Designing a minibinder for the C-terminal domain of translation elongation factor IF5A

How can a helical binder grip a surface that mixes greasy side chains, acidic groups and exposed backbone? This site on the IF5A domain has all three, spread over strands, loops and the end of a helix. Any polar group that a binder buries there gives up water and needs a partner in return.

The target sequence is: LGRKSTGRNEFTLICIQDGYLSLLTETGEVREDLKLPEGELGKEIEGKYNAGEDVQVSVMCAMSEEYAVAIKPCK

The starting binder, 76 residues long, is: SRRRLRRAQRALIRVLDSVIRRAIREGLSVLDAVNLYRRRARRALRRHGMQHDVRARRFVNRGKRILVRFVQRLNQ

Predicted complex (target, then binder):
Amino acid sequence: LGRKSTGRNEFTLICIQDGYLSLLTETGEVREDLKLPEGELGKEIEGKYNAGEDVQVSVMCAMSEEYAVAIKPCK
Amino acid sequence: SRRRLRRAQRALIRVLDSVIRRAIREGLSVLDAVNLYRRRARRALRRHGMQHDVRARRFVNRGKRILVRFVQRLNQ
Repeated sequence: LGRKSTGRNEFTLICIQDGYLSLLTETGEVREDLKLPEGELGKEIEGKYNAGEDVQVSVMCAMSEEYAVAIKPCK
Repeated sequence: SRRRLRRAQRALIRVLDSVIRRAIREGLSVLDAVNLYRRRARRALRRHGMQHDVRARRFVNRGKRILVRFVQRLNQ
């Protein structure tokens, strides 16, 4: 029970490989355990990345689960 | 133009090399190296008029991936 019930973290998208997102964390670690979401969000993430956009993926951590929930440009 | 793209790509390779050398010299974190690369790569694209070119932007993203892998290995 050490996790908050809601929370969003923003990670820089490094690449998409084999249906998984490579995300750069704020600690400088690269995580690859999150799948590209199905549906319109996943299409947008993949489309913007393939168009060469420098984007961040918002990841929601709730109830011991994590999923990509949004995309935004990197500053 | 294809020639402008090639010139931009060569400049981006030099940016990548410069950031890698600095990361080695100063012990940059992955995050600091990526932020430095992002700033310098954007500047290089603007100088070549390629900031809106999809191919040039994809090349920047490729360099970012290479940089992350390299700096992670330095920090092992």

All structures and binding outcomes here come from computer predictions of the complex, and none is measured. Each design is made from the running best and compared with it, beginning with the starting binder.

1. What happens with leucine in place of Val34, on the binder's second helix? Result: Predicted binding is much weaker. Valine rests against the target's Leu24, whereas the leucine design cannot be placed reliably. Both side chains are hydrophobic, so the longer leucine may simply be the wrong shape for the space.

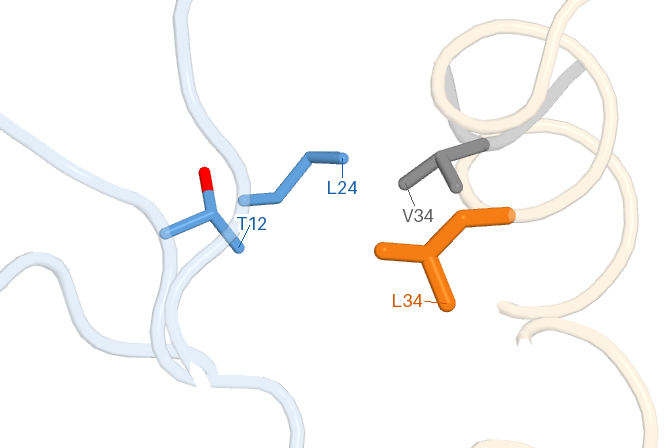
Leucine in place of Val34 near target Thr12 and Leu24, with the old side chain gray, the new one orange and target residues blue. These views use one predicted model apiece and draw its polar contacts as dashes; the text counts only contacts that most of the models share.

2. How does valine in place of the binder's Arg38 fare? Result: It makes predicted binding much weaker. This second-helix arginine lies against target Asp54 and Cys74 and forms a salt bridge with the aspartate. Valine lacks both the reach and the charge, a likely reason why no dependable complex emerges.

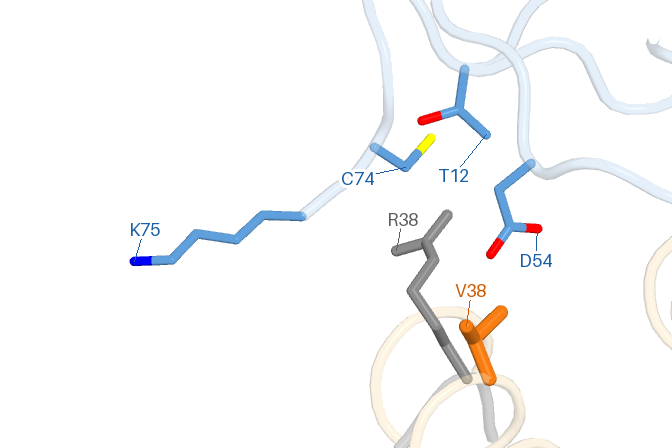
Valine in place of Arg38, with target Thr12, Asp54, Cys74 and Lys75.

3. What about alanine in place of Val34, tyrosine in place of Arg38 and leucine in place of Arg65 in the binder? Result: Predicted binding is far weaker, and the binder's position is uncertain. Alanine offers target Leu24 less surface, and tyrosine brings no charge to target Asp54. Leucine cannot make the hydrogen bond to target Gln17 that third-helix Arg65 makes while lying against target Ile14 and Cys15. Any of these could contribute.

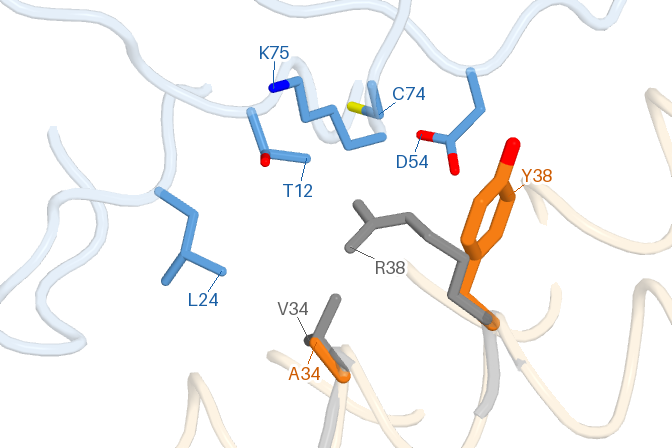
Tyrosine in place of Arg38 and alanine in place of Val34, laid onto the earlier design's pose, with target Leu24, Asp54 and Cys74.

4. What does histidine in place of the binder's Arg38 do? Result: Much weaker binding is predicted, with no trustworthy arrangement of the two chains. Histidine is polar but shorter than arginine and mostly neutral, so it is probably a poor partner for target Asp54.

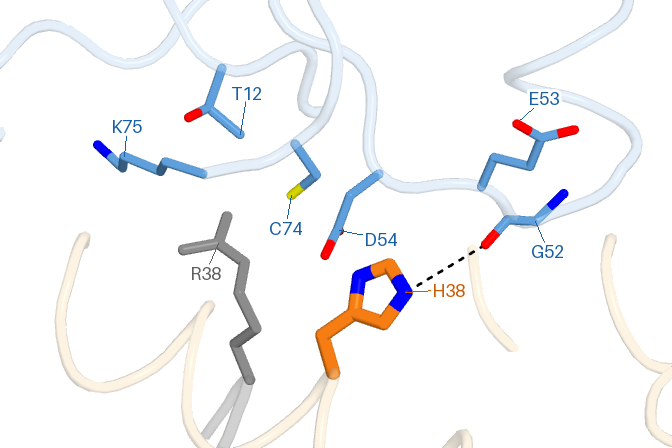
Histidine in place of Arg38, with target Glu53, Asp54, Cys74 and Lys75.

5. How does the binder respond to lysine in place of Leu31, on its second helix? Result: Predicted binding is weaker. Leucine nestles against target Leu24 and Glu26, while lysine only grazes these and Gly28, forming no salt bridge with the glutamate. The binder's Arg42 also loses its hydrogen bond to the backbone of target Lys75. Nonpolar contact seems more useful here than added charge.

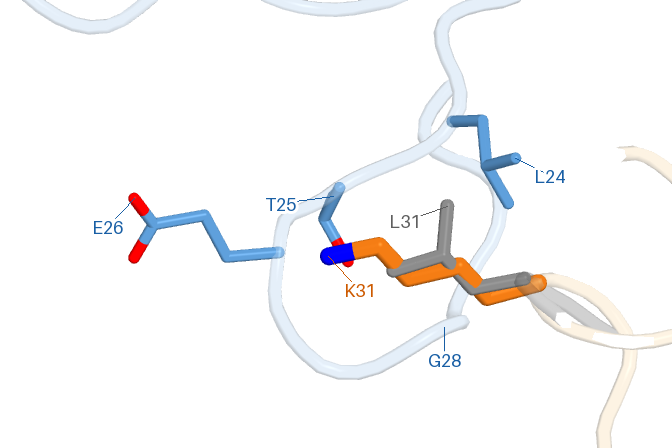
Lysine in place of Leu31, with target Leu24, Glu26 and Gly28.

6. What follows from alanine in place of Val30, isoleucine in place of Leu31 and lysine in place of Arg38 in the binder? Result: The design has weaker predicted binding. The binder's Val30 touches target Leu24 and Gly28, so the first two replacements reshape one patch. Lysine keeps the charge facing target Asp54 but lacks arginine's broad hydrogen-bonding tip. The modelled complex is too uncertain to show new contacts, and no replacement can be singled out.

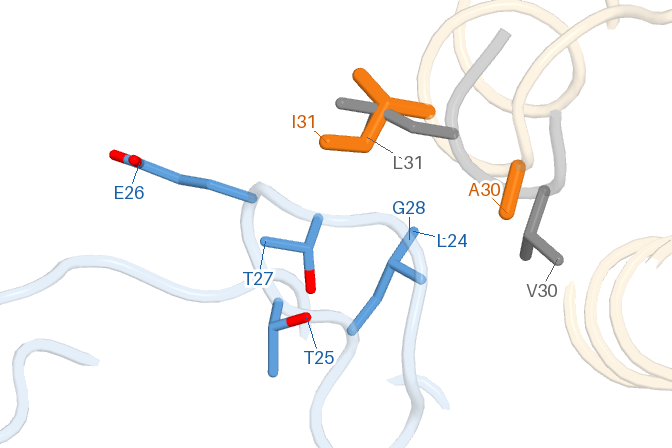
Isoleucine in place of Leu31 and alanine in place of Val30, with target Leu24, Glu26 and Gly28.

7. Suppose the binder has lysine in place of Arg38, tryptophan in place of Arg58 and glutamate in place of Arg65? Result: Predicted binding becomes much weaker, without a reliable docking position. Third-helix Arg58 touches target Asn50 and hydrogen-bonds to its backbone, which a rigid tryptophan may struggle to copy. The design also sheds positive charge opposite an acidic target, though the cause remains unresolved.

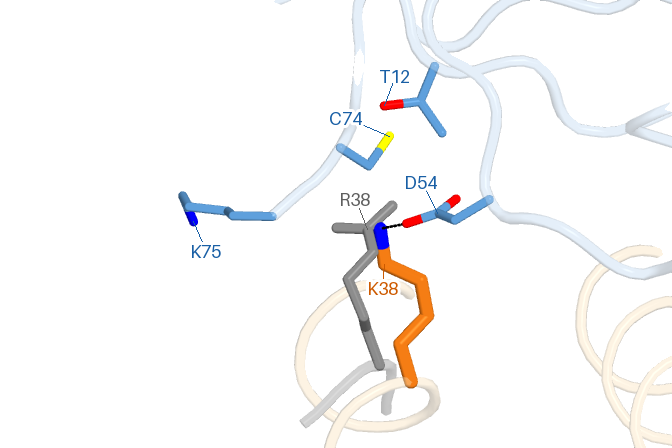
Lysine in place of Arg38, with target Thr12, Asp54, Cys74 and Lys75.

8. What comes of alanine in place of Leu31, arginine in place of Asn61 and leucine in place of Arg65 in the binder? Result: Binding is predicted to be far weaker. Asn61, on the third helix, sits against target Tyr49 and hydrogen-bonds to the backbone of Gly52 and Glu53. Arginine may be too long for that role, but the other replacements disturb contacts too, and the new interface cannot be read with confidence.

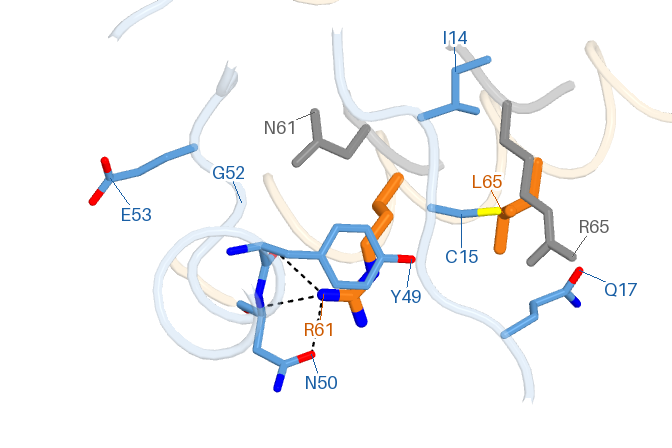
Arginine in place of Asn61 and leucine in place of Arg65, with target Ile14, Gln17, Tyr49 and Glu53.

9. How does the binder do with asparagine in place of Arg38, alanine in place of Val54 and leucine in place of Arg65? Result: Predicted binding is much weaker, and the placement is doubtful. Third-helix Val54 touches target Ala51, and alanine has less to offer there. Neutral asparagine cannot form the salt bridge to target Asp54, a plausible cause given the single replacements of Arg38, although the others may add to it.

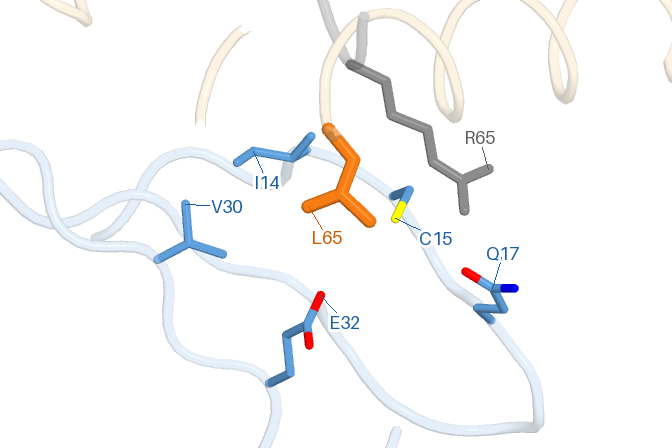
Leucine in place of Arg65, with target Ile14, Cys15 and Gln17.

10. What is the effect of lysine in place of Arg57, on the binder's third helix? Result: Predicted binding is stronger, and this design becomes the running best. Arginine touches target Gly52 and hydrogen-bonds to the backbone of Ala51, whereas lysine keeps only the Gly52 contact. That hydrogen bond appears dispensable, but the contacts do not explain the gain.

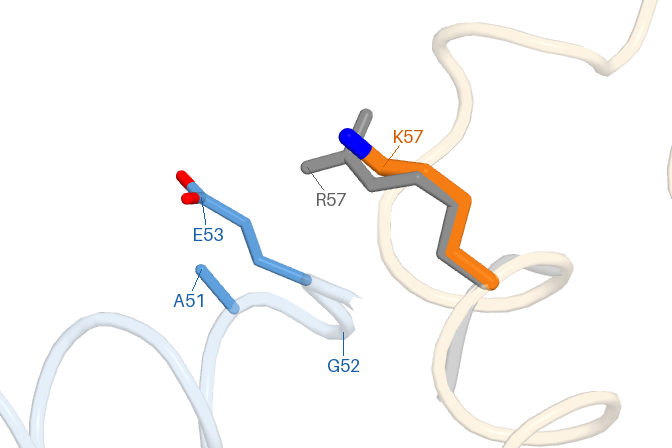
Lysine in place of Arg57, with target Ala51, Gly52 and Glu53.

11. What about tyrosine in place of the binder's Asn61? Result: This leaves predicted binding far weaker and the complex poorly defined. A large ring probably cannot fit where the small amide meets target Tyr49 and the backbone of Gly52 and Glu53.

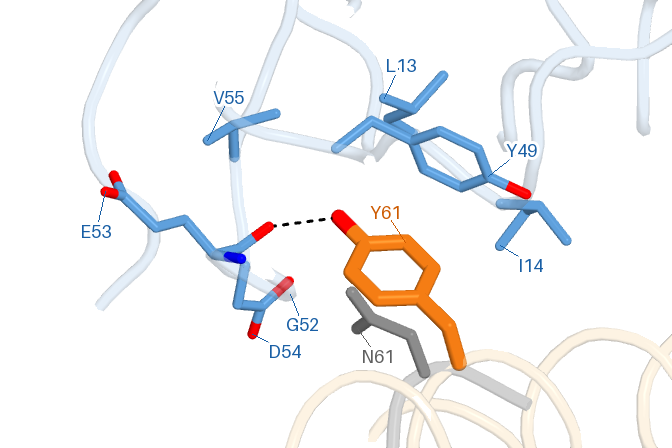
Tyrosine in place of Asn61, with target Tyr49, Gly52, Glu53 and Asp54.

12. What happens with arginine in place of Ile24 and alanine in place of Val30 in the binder? Result: Stronger binding is predicted, and both replacements join Lys57 in the running best. Position 24, on the first helix, has no consistent target contact before or after. Alanine keeps valine's contact with target Gly28 but no longer reaches Leu24. Less bulk may let the helix settle, or the added charge may help, and neither is tested alone.

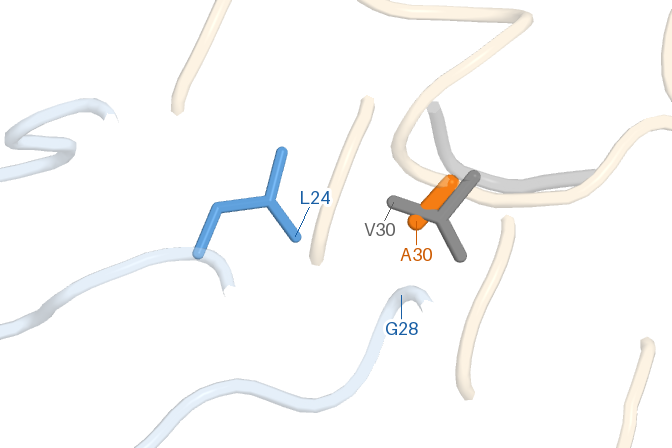
Alanine in place of Val30, with target Leu24 and Gly28.

13. How do glutamine in place of Arg42 and histidine in place of Arg65 affect the binder? Result: They make predicted binding much weaker. In the running best, second-helix Arg42 forms a salt bridge with target Asp54 and hydrogen-bonds to the backbone of Cys74 and Lys75. Glutamine holds none of these. Histidine still touches target Ile14 and Cys15 but loses the bond to Gln17. Position 42 looks the likelier cause, though it is not isolated.

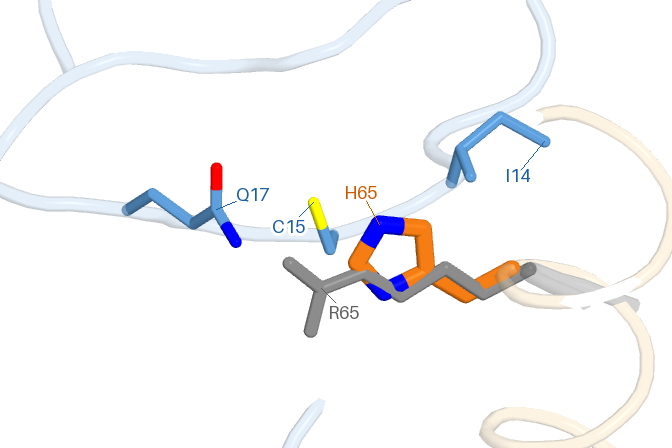
Histidine in place of Arg65, with target Ile14, Cys15 and Gln17.

14. What if the binder has glutamate in place of Gln51 and glutamine in place of Asn61? Result: Predicted binding is far weaker. Loop position 51 makes no lasting target contact either way. Gln61 still bonds to the backbone of target Glu53, but bonds to that of Tyr49 instead of Gly52. The binder's Arg38 gains a bond to the backbone of target Lys75, yet Arg38 and Arg42 lose their salt bridges to target Asp54, and Arg42 its bond to Cys74.

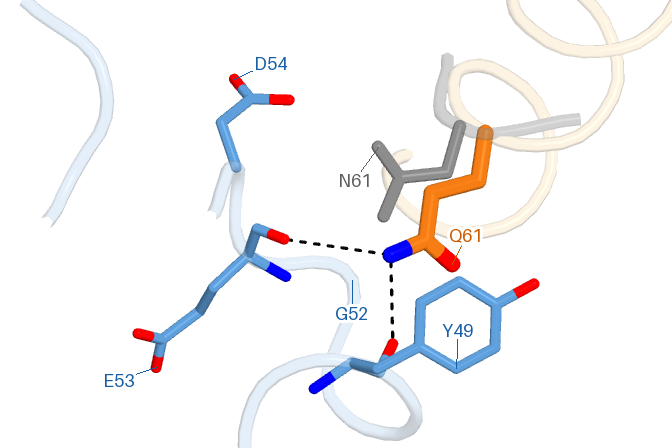
Glutamine in place of Asn61, with target Tyr49, Gly52, Glu53 and Asp54.

15. What does glutamine in place of the binder's Asn61 do alone? Result: Predicted binding is again much weaker, so this replacement suffices. Gln61 and Arg38 make the same new backbone bonds, and Arg42 again loses its salt bridge to target Asp54 and its bond to Cys74. One extra methylene apparently shifts the binder enough to disturb the neighboring helix.

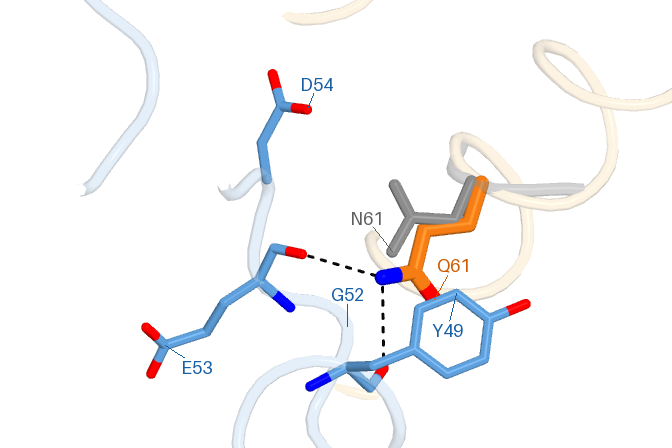
Glutamine in place of Asn61 as a single replacement, with target Tyr49, Gly52, Glu53 and Asp54.

16. What comes of arginine in place of Lys57 together with glutamine in place of Asn61 in the binder? Result: Far weaker binding is predicted. Arg57 adds contact with target Glu53 and a bond to the Gly52 backbone, and the binder's Gln72 gains a bond to the backbone of target Gly28. Gln61 behaves as before, and Arg38 and Arg42 lose their salt bridges to target Asp54. The extra hydrogen bonds do not seem to compensate.

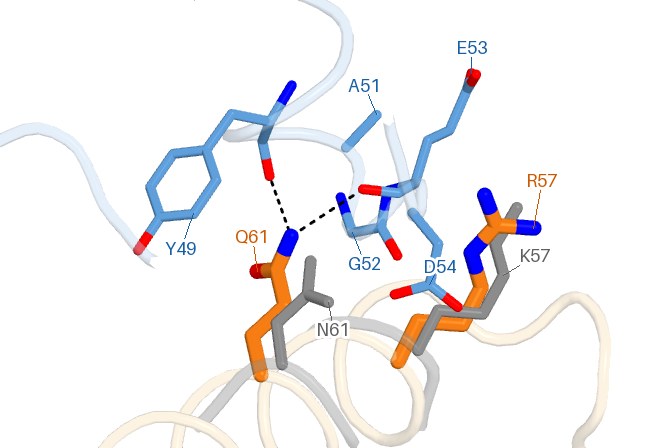
Glutamine in place of Asn61 and arginine in place of Lys57, with target Tyr49, Gly52 and Glu53.

17. How does the binder fare with threonine in place of Leu16, histidine in place of Tyr37 and histidine in place of Asn75? Result: Predicted binding is stronger, and all three pass into the running best. These positions, one on each helix, have no regular target contact before or after, and the binder's Leu31 loses touch with target Leu24. The contacts leave the gain unexplained, though a change in how the helices sit together is possible.

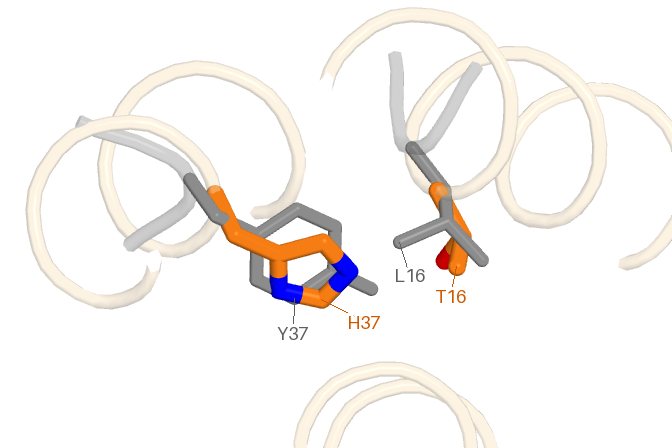
Threonine in place of Leu16 and histidine in place of Tyr37, with no target residue close enough to draw.

18. What about glutamate in place of Arg55, on the binder's third helix? Result: Predicted binding is essentially unchanged, and the running best stays. Neither side chain keeps contact with the target, which may be why reversing the charge matters so little.

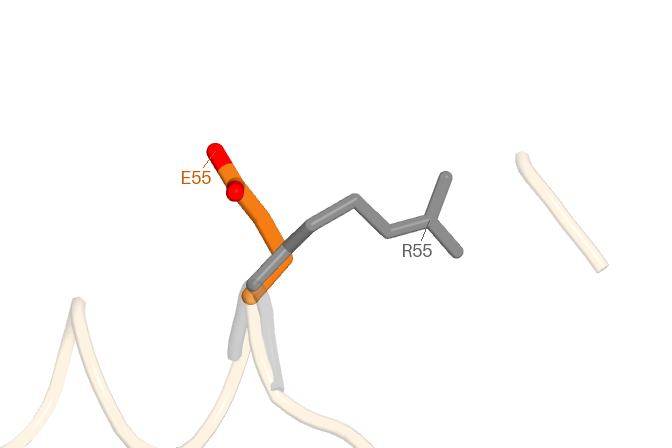
Glutamate in place of Arg55, with no target residue close enough to draw.

The best overall is design 17, carrying Thr16, Arg24, Ala30, His37, Lys57 and His75. Its modelled interface is confident, and its predicted binding is much stronger than the starting binder's.

Its sequence is: SRRRLRRAQRALIRVTDSVIRRARREGLSALDAVNLHRRRARRALRRHGMQHDVRAKRFVNRGKRILVRFVQRLHQ

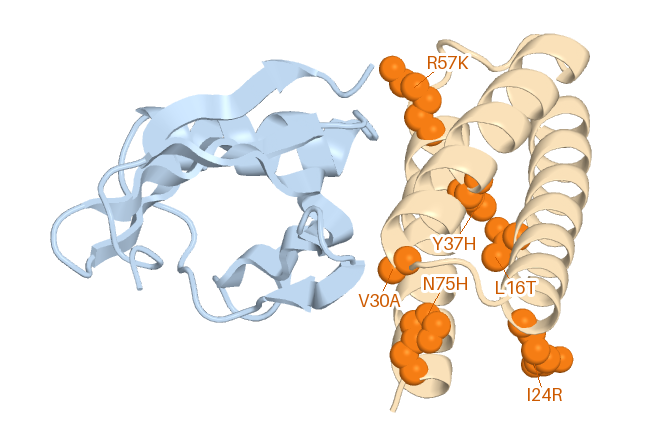
The final complex, with the target pale blue, the binder pale orange and side chains that differ from the start as orange spheres.

What does this target want from a binder? The predictions favor long, positive side chains around target Asp54, supplied by the binder's Arg38, Arg42 and Lys64, the last never varied. They favor a short amide, asparagine, at binder position 61, beside target Tyr49 and the Glu53 backbone, and lysine over arginine at 57. Along target Leu24, Glu26 and Gly28, they favor modest nonpolar side chains: Val34, Leu31 and, with its effect not isolated, Ala30.

The binder's Val54, Arg58, Arg65, Val68 and Gln72 complete the modelled interface, meeting target Ala51, Asn50, Ile14 with Cys15, Ile14 and Val30 respectively, but none is tested alone. The predictions argue against enlarging binder residues 34 or 61, putting lysine at 31, or trading backbone hydrogen bonds for the salt bridges to target Asp54 in a way that leaves that aspartate with fewer partners.